Engineer: The target is the chaperone modulator CbpM from Thermithiobacillus, possibly just one domain of it: MTGKLIRILEAQLLAEEAGDLTLDDFCQRLQSPVTVVEALVAYGVIQPGGRLEERIFSAQELRRARVGLRLQRDLELNWAGVALALELIERLENLERQVALLSANAGR

The starting design is this 64-residue minibinder: MSREERKEIAKEILREKVPPELREEFSRRIEEADLDLGNKSIIFALIAGDDEFLEIVLEAQRAQ

Modelled complex:
């Protein structure tokens, strides 16, 4: 699923710095209400950092949330399915990056 | 595409993208999820990276 998944993941190229986002900023960037963001947290799609009173959402969490919303809409997955899909995709992406790095070194 | 052809494609993709211990873990997690068969098939096709299989599963789900 490289073509469709790549297009979905292109949102990962956020302004690198936005750095950490507050909940309000996160909701605005995601164009979603707080209730949606709370569902994403509850189902483990994203995991905010920081203290309980000042949750901080990273650019990586914004990327995951955007991909999750696309998966939910385009593939009609419920939130539990989205959370699982994202978790597995991320593990595969990390492995792919590690394999690509090793292959480039081996070709030297 | 026949069932045997899909098996061969899935084996190639899994060998390339998913190590053996993750294959069983992924299969188990998908099977144990509280999801209908259509959603489970979608996740499996997506993880396998098979665009044709994914479109087939999506078409079948929308027809239901």
């Amino acid at each position: 699923m490289t073509g469709k998944l790549i297009r979905i993941l292109e949102a990962q190229l956020l302004a690198e710095e936005a750095g950490d986002l507050t909940l309000d900023d996160f909701c605005q960037r995601l164009q979603s209400p707080v209730t949606v963001v709370e569902a994403l947290v509850a189902y483990g799609v994203i995991q905010p950092g920081g203290r309980l009173e000042e949750r901080i959402f990273s650019a990586q969490e914004l990327r995951r949330a955007r991909v999750g919303l696309r998966l939910q809409r385009d593939l009609e997955l419920n939130w539990a399915g989205v959370a699982l899909a994202l978790e597995l995709i991320e593990r595969l992406e990390n492995l792919e990056r590690q394999v690509a790095l090793l292959s480039a070194n081996a070709g030297r | 595409m026949s069932r045997e052809e899909r098996k061969e494609i899935a084996k190639e993709i899994l060998r390339e993208k998913v190590p053996p211990e993750l294959r069983e873990e992924f299969s188990r997690r998908i099977e144990e999820a509280d999801l209908d068969l259509g959603n489970k098939s979608i996740i499996f096709a997506l993880i396998a990276g098979d665009d044709e299989f994914l479109e087939i599963v999506l078409e079948a789900q929308r027809a239901q």

What is the site like?

Analyst: It is largely helical and hydrophobic, including the target's L5, L75, L77, L88, I89 and L92, with charged E87 and R91 alongside. The binder meets it mainly with helices 2 and 3. All structures and outcomes here are computed, and only experiments could confirm them.

Engineer: The first round is F26L, in binder helix 2. What happens?

Analyst: Predicted affinity is essentially unchanged. F26 lies against the target's L88, R91 and L92, while the smaller leucine reaches only L88. The ring's extra reach seems dispensable here, but the swap gains nothing, so F26 stays.

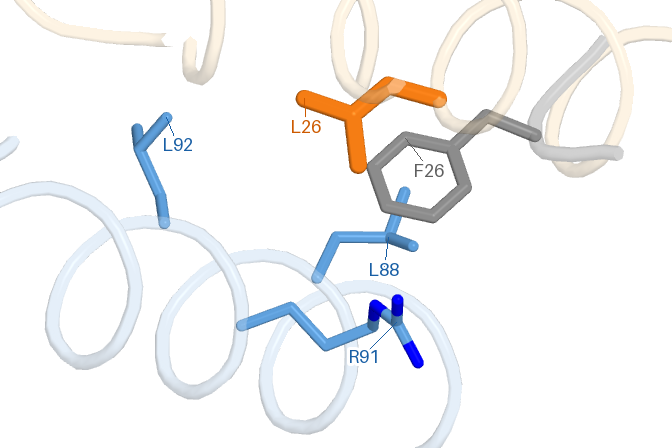
F26L beside target L88, R91 and L92, with the old side chain gray, the new one orange and target residues blue. Each close-up shows one of several predicted models, with close polar atoms joined by dashes; a bond that most other predictions lack is treated as absent in the text.

Engineer: And F26L together with R29Y, in the same helix?

Analyst: The pair is strongly disfavored by the calculation, and has no reliable placement. Binder R29 touches target L84 and forms a salt bridge with E87, which tyrosine cannot replace. Since F26L alone is tolerated, suspicion falls on R29Y or the combination. Neither is kept.

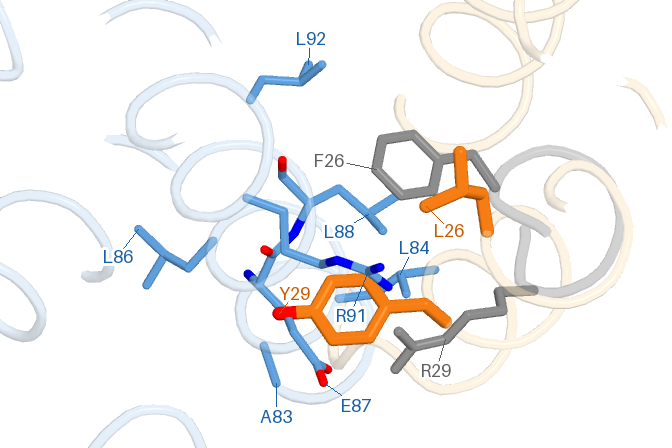
F26L and R29Y overlaid on the earlier pose, near target L84, E87, L88, R91 and L92.

Engineer: What about I47K, in helix 3?

Analyst: That is a far poorer predicted binder, with an uncertain pose. Binder I47 nestles among the target's L88, I89 and L92. Lysine would probably bury a charge there without a partner, so isoleucine remains.

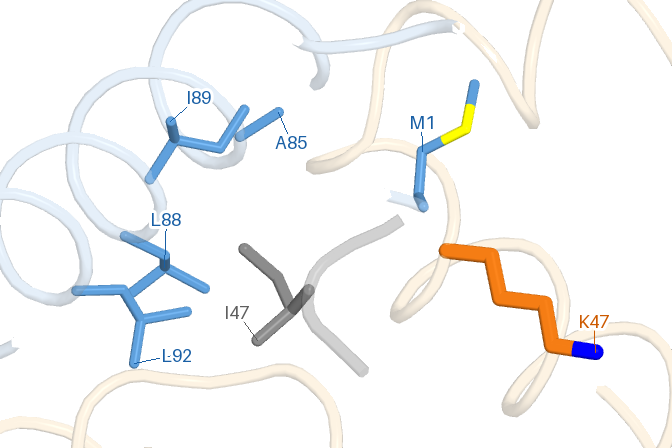
I47K overlaid on the earlier pose, among target A85, L88, I89 and L92.

Engineer: How does K17H, in helix 1, fare?

Analyst: The calculation shows no real preference. Neither side chain makes lasting contact with the target, which may explain the indifference. The working design keeps K17.

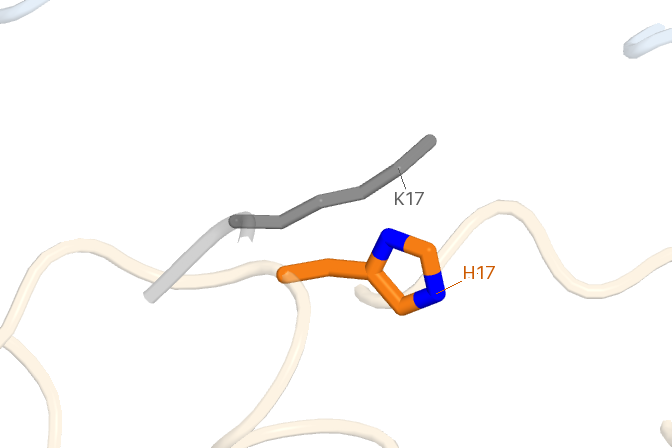
K17H with the old binder overlaid on the new pose, and no target residue near enough to draw.

Engineer: Next, I42E with A45T, both in helix 3?

Analyst: Predicted affinity decreases sharply, and the binding position becomes unclear. Binder I42 rests on target L75 and L77, whereas A45 has no stable contact. A carboxylate against two leucines is the likelier problem, though the swaps are not separated. Both are dropped.

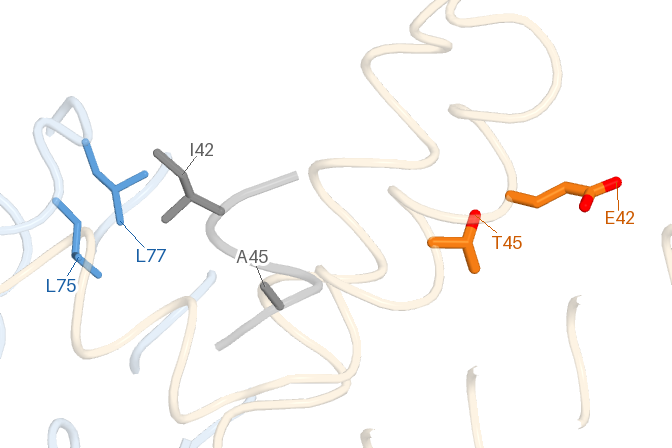
I42E and A45T overlaid on the earlier pose, with target L75 and L77.

Engineer: What does L54K do in helix 4?

Analyst: It makes a poorer predicted binder. Binder L54 leans on target K4, and a lysine there might repel it, although the variant's pose is too uncertain to tell. L54 stays.

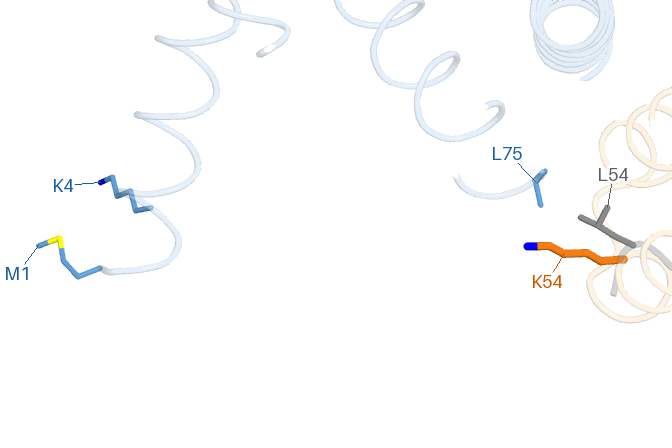
L54K near target M1, K4 and L75.

Engineer: And L46T, back in helix 3?

Analyst: Predicted affinity holds about level. Binder L46 touches target L5 and L75, and the shorter threonine keeps only L75, while binder P19 picks up target L92. A small, partly polar residue appears tolerable here, but it is not adopted.

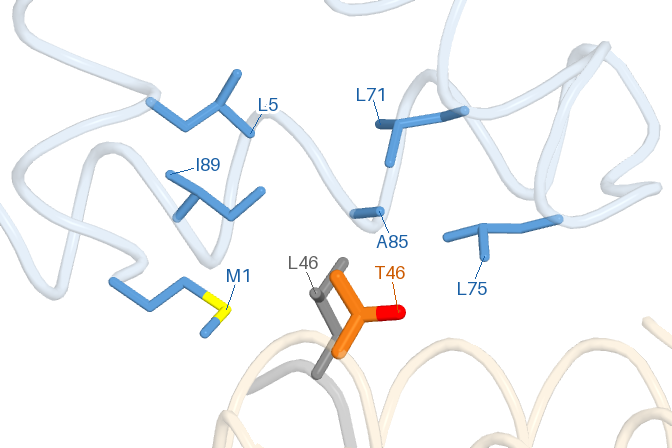
L46T among target L5, L71, L75, A85 and I89.

Engineer: What about N39Q, in that same helix?

Analyst: Predicted affinity increases. Binder N39 touches target L77 and hydrogen-bonds to the backbone of N78. Glutamine keeps both and adds a bond to the backbone of E76, plausibly because its extra methylene extends the amide's reach along this loop. Binder R29 also no longer sits close to the like-charged target R91. Q39 enters the working design.

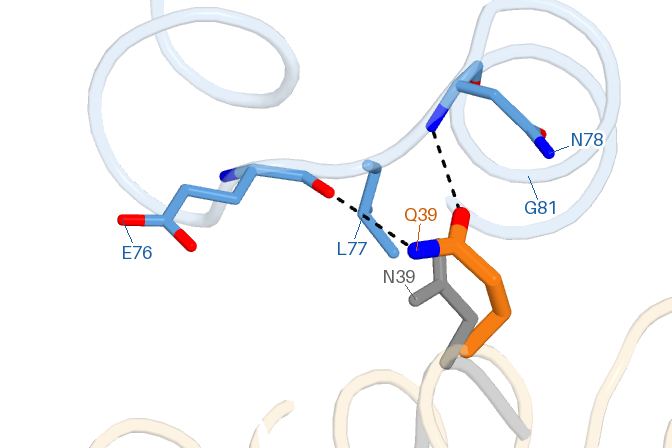
N39Q beside target E76, L77, N78 and G81.

Engineer: How about E25R, in helix 2?

Analyst: It is about as good a predicted binder as the working design. The salt bridge from binder E25 to target R91 gives way to two neighboring positive charges, and binder L22 loses touch with target R91 and L92. The contacts don't explain why this costs so little, though water may screen the charges. E25 is retained.

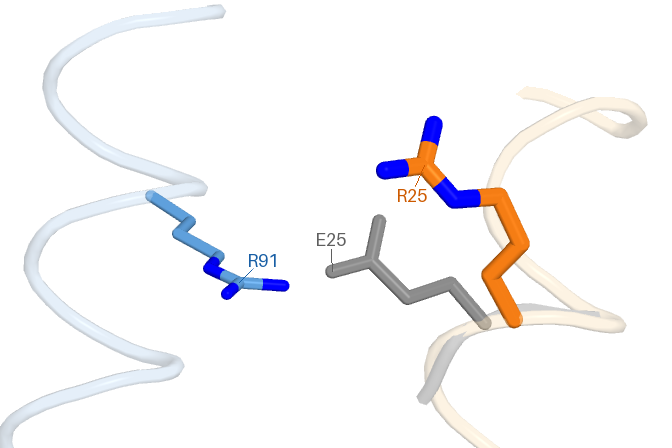
E25R next to target R91.

Engineer: Then L46I, in helix 3?

Analyst: The calculation treats it as roughly equivalent. Isoleucine keeps target L75 and trades L5 for I89, while binder L22 loses target L92. As with threonine, the exact shape at this position seems to matter little. L46 remains.

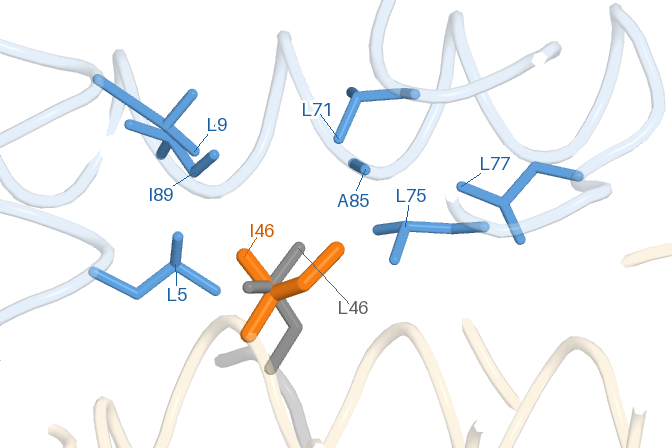
L46I among target L5, L71, L75, L77 and I89.

Engineer: And L58I, in helix 4?

Analyst: This swap is favored by the calculation. Both side chains touch target L75, but binder Q39 now also lies against target N78, and binder I42 against E76. Branching nearer the backbone may seat the binder more snugly on that loop. I58 is carried forward.

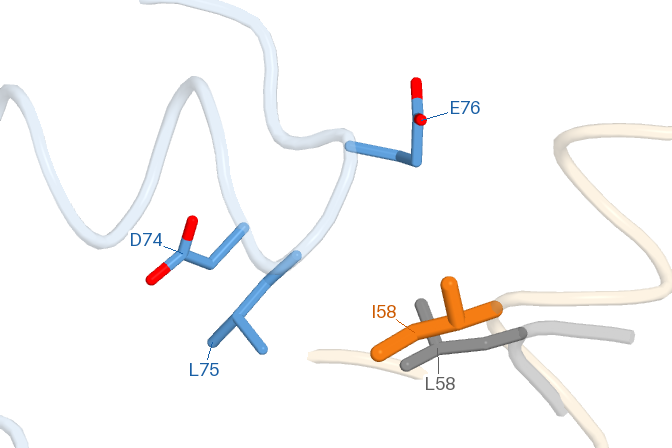
L58I beside target D74, L75 and E76.

Engineer: What comes of D34G, in a loop, with I47M in helix 3?

Analyst: Together they give a better predicted binder. Position 34 has no lasting target contact either way. Methionine keeps isoleucine's contacts with target L88, I89 and L92 and also reaches I6, as binder L46 now does. Binder D51 leaves target G3 to touch L5 and hydrogen-bond to its backbone, while binder I42 loses target E76 and binder L54 loses K4. A long, flexible, uncharged side chain plausibly suits this pocket, but the credit cannot be divided. Both swaps join the working design.

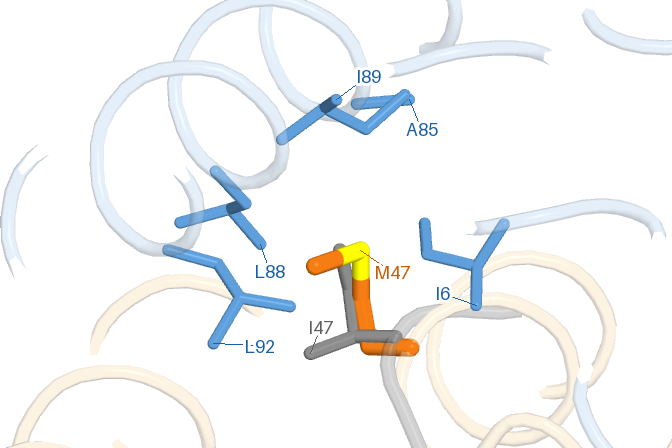
I47M among target I6, A85, L88, I89 and L92.

Engineer: What about Q61A, in helix 4?

Analyst: Predicted affinity decreases steeply, leaving no dependable pose. Binder Q61 has no steady hold on the target in the working design, so the contacts offer no explanation. It stays glutamine.

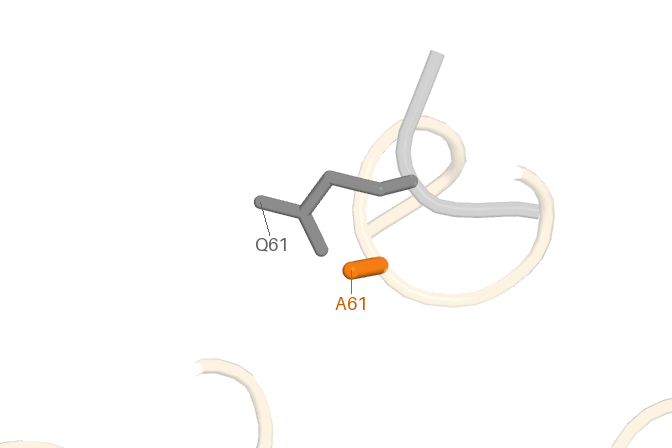
Q61A overlaid on the earlier pose, with no target residue near enough to draw.

Engineer: And D36S, in the loop before helix 3?

Analyst: The calculation heavily disfavors it and cannot place the binder with confidence. Binder D36 has no persistent target contact. It might help shape the loop carrying L35 toward target A80 and G81, but that is conjecture. D36 is kept.

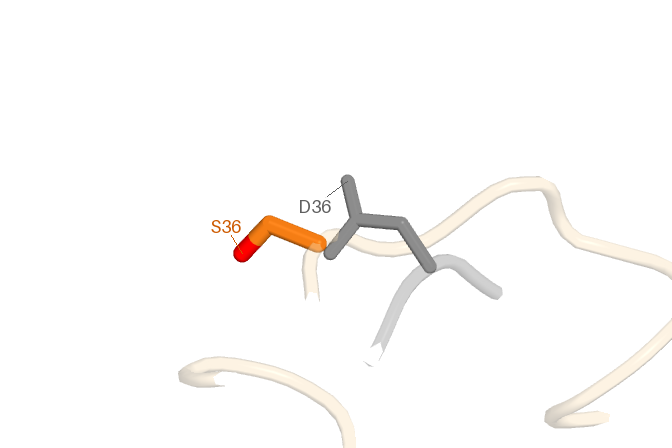
D36S, with no target residue near enough to draw.

Engineer: How does K7Y do, in helix 1?

Analyst: It yields a better predicted binder. Neither residue stays in contact with the target, so the effect is presumably indirect, perhaps through how the binder's helices settle. Binder Q61 now touches target E76, and binder R62 hydrogen-bonds to the backbone of D74. Meanwhile binder Q39 loses its bond to target E76, and binder D51 its packing against L5. Y7 goes into the working design.

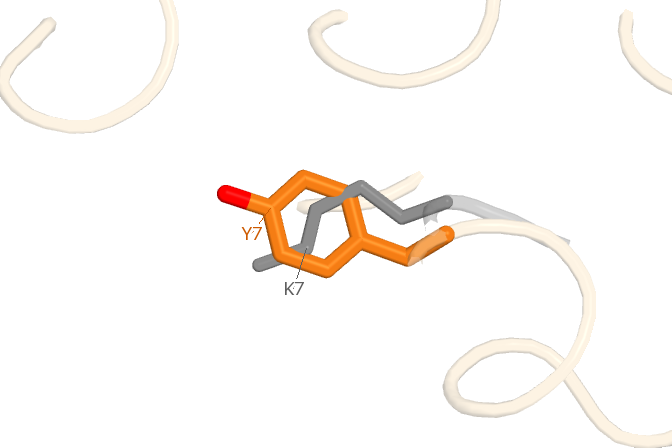
K7Y, with no target residue near enough to draw.

Engineer: And I58V, in helix 4?

Analyst: Predicted affinity stays about the same. Valine still touches target L75, which binder L54 now also reaches. Valine shares isoleucine's branching, which may matter more than length here. I58 stays.

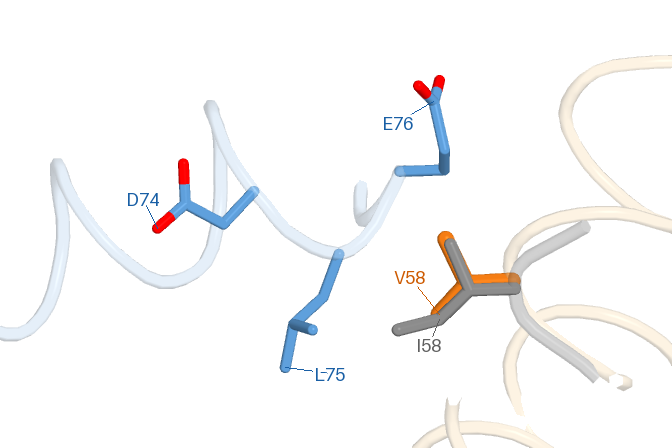
I58V beside target D74, L75 and E76.

Engineer: Which design comes out best overall?

Analyst: The one carrying K7Y, D34G, N39Q, I47M and L58I. It is a far better predicted binder than the start, with a confidently modelled interface: MSREERYEIAKEILREKVPPELREEFSRRIEEAGLDLGQKSIIFALMAGDDEFLEIVIEAQRAQ

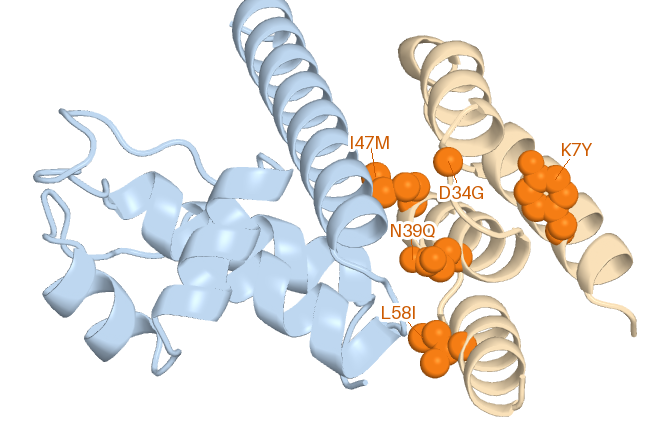
The final complex, with the target pale blue, the binder pale orange and side chains that differ from the start as orange spheres.

Engineer: So what does this target want from a binder?

Analyst: The predictions favor a hydrophobic center. Binder F26, I30 and M47 cover target L88, with M47 extending to I6, I89 and L92. Binder I42, I43, L46 and I58 cover target L75 and L77 between them. Position 58 does best with isoleucine or valine, while 26 and 46 tolerate smaller side chains.

Around that center, the predictions favor glutamine at binder position 39 against the target's loop backbone. Binder R29 pairs with target E87 and R62 with E76, whereas the bridge from binder E25 to target R91 appears optional. Away from direct contact, tyrosine is preferred to lysine at binder position 7.

The calculation disfavors lysine at binder positions 47 and 54 and, on evidence from paired swaps only, glutamate at 42 and tyrosine at 29. It also disfavors D36S and Q61A, so a residue without a steady target contact is not necessarily free to change.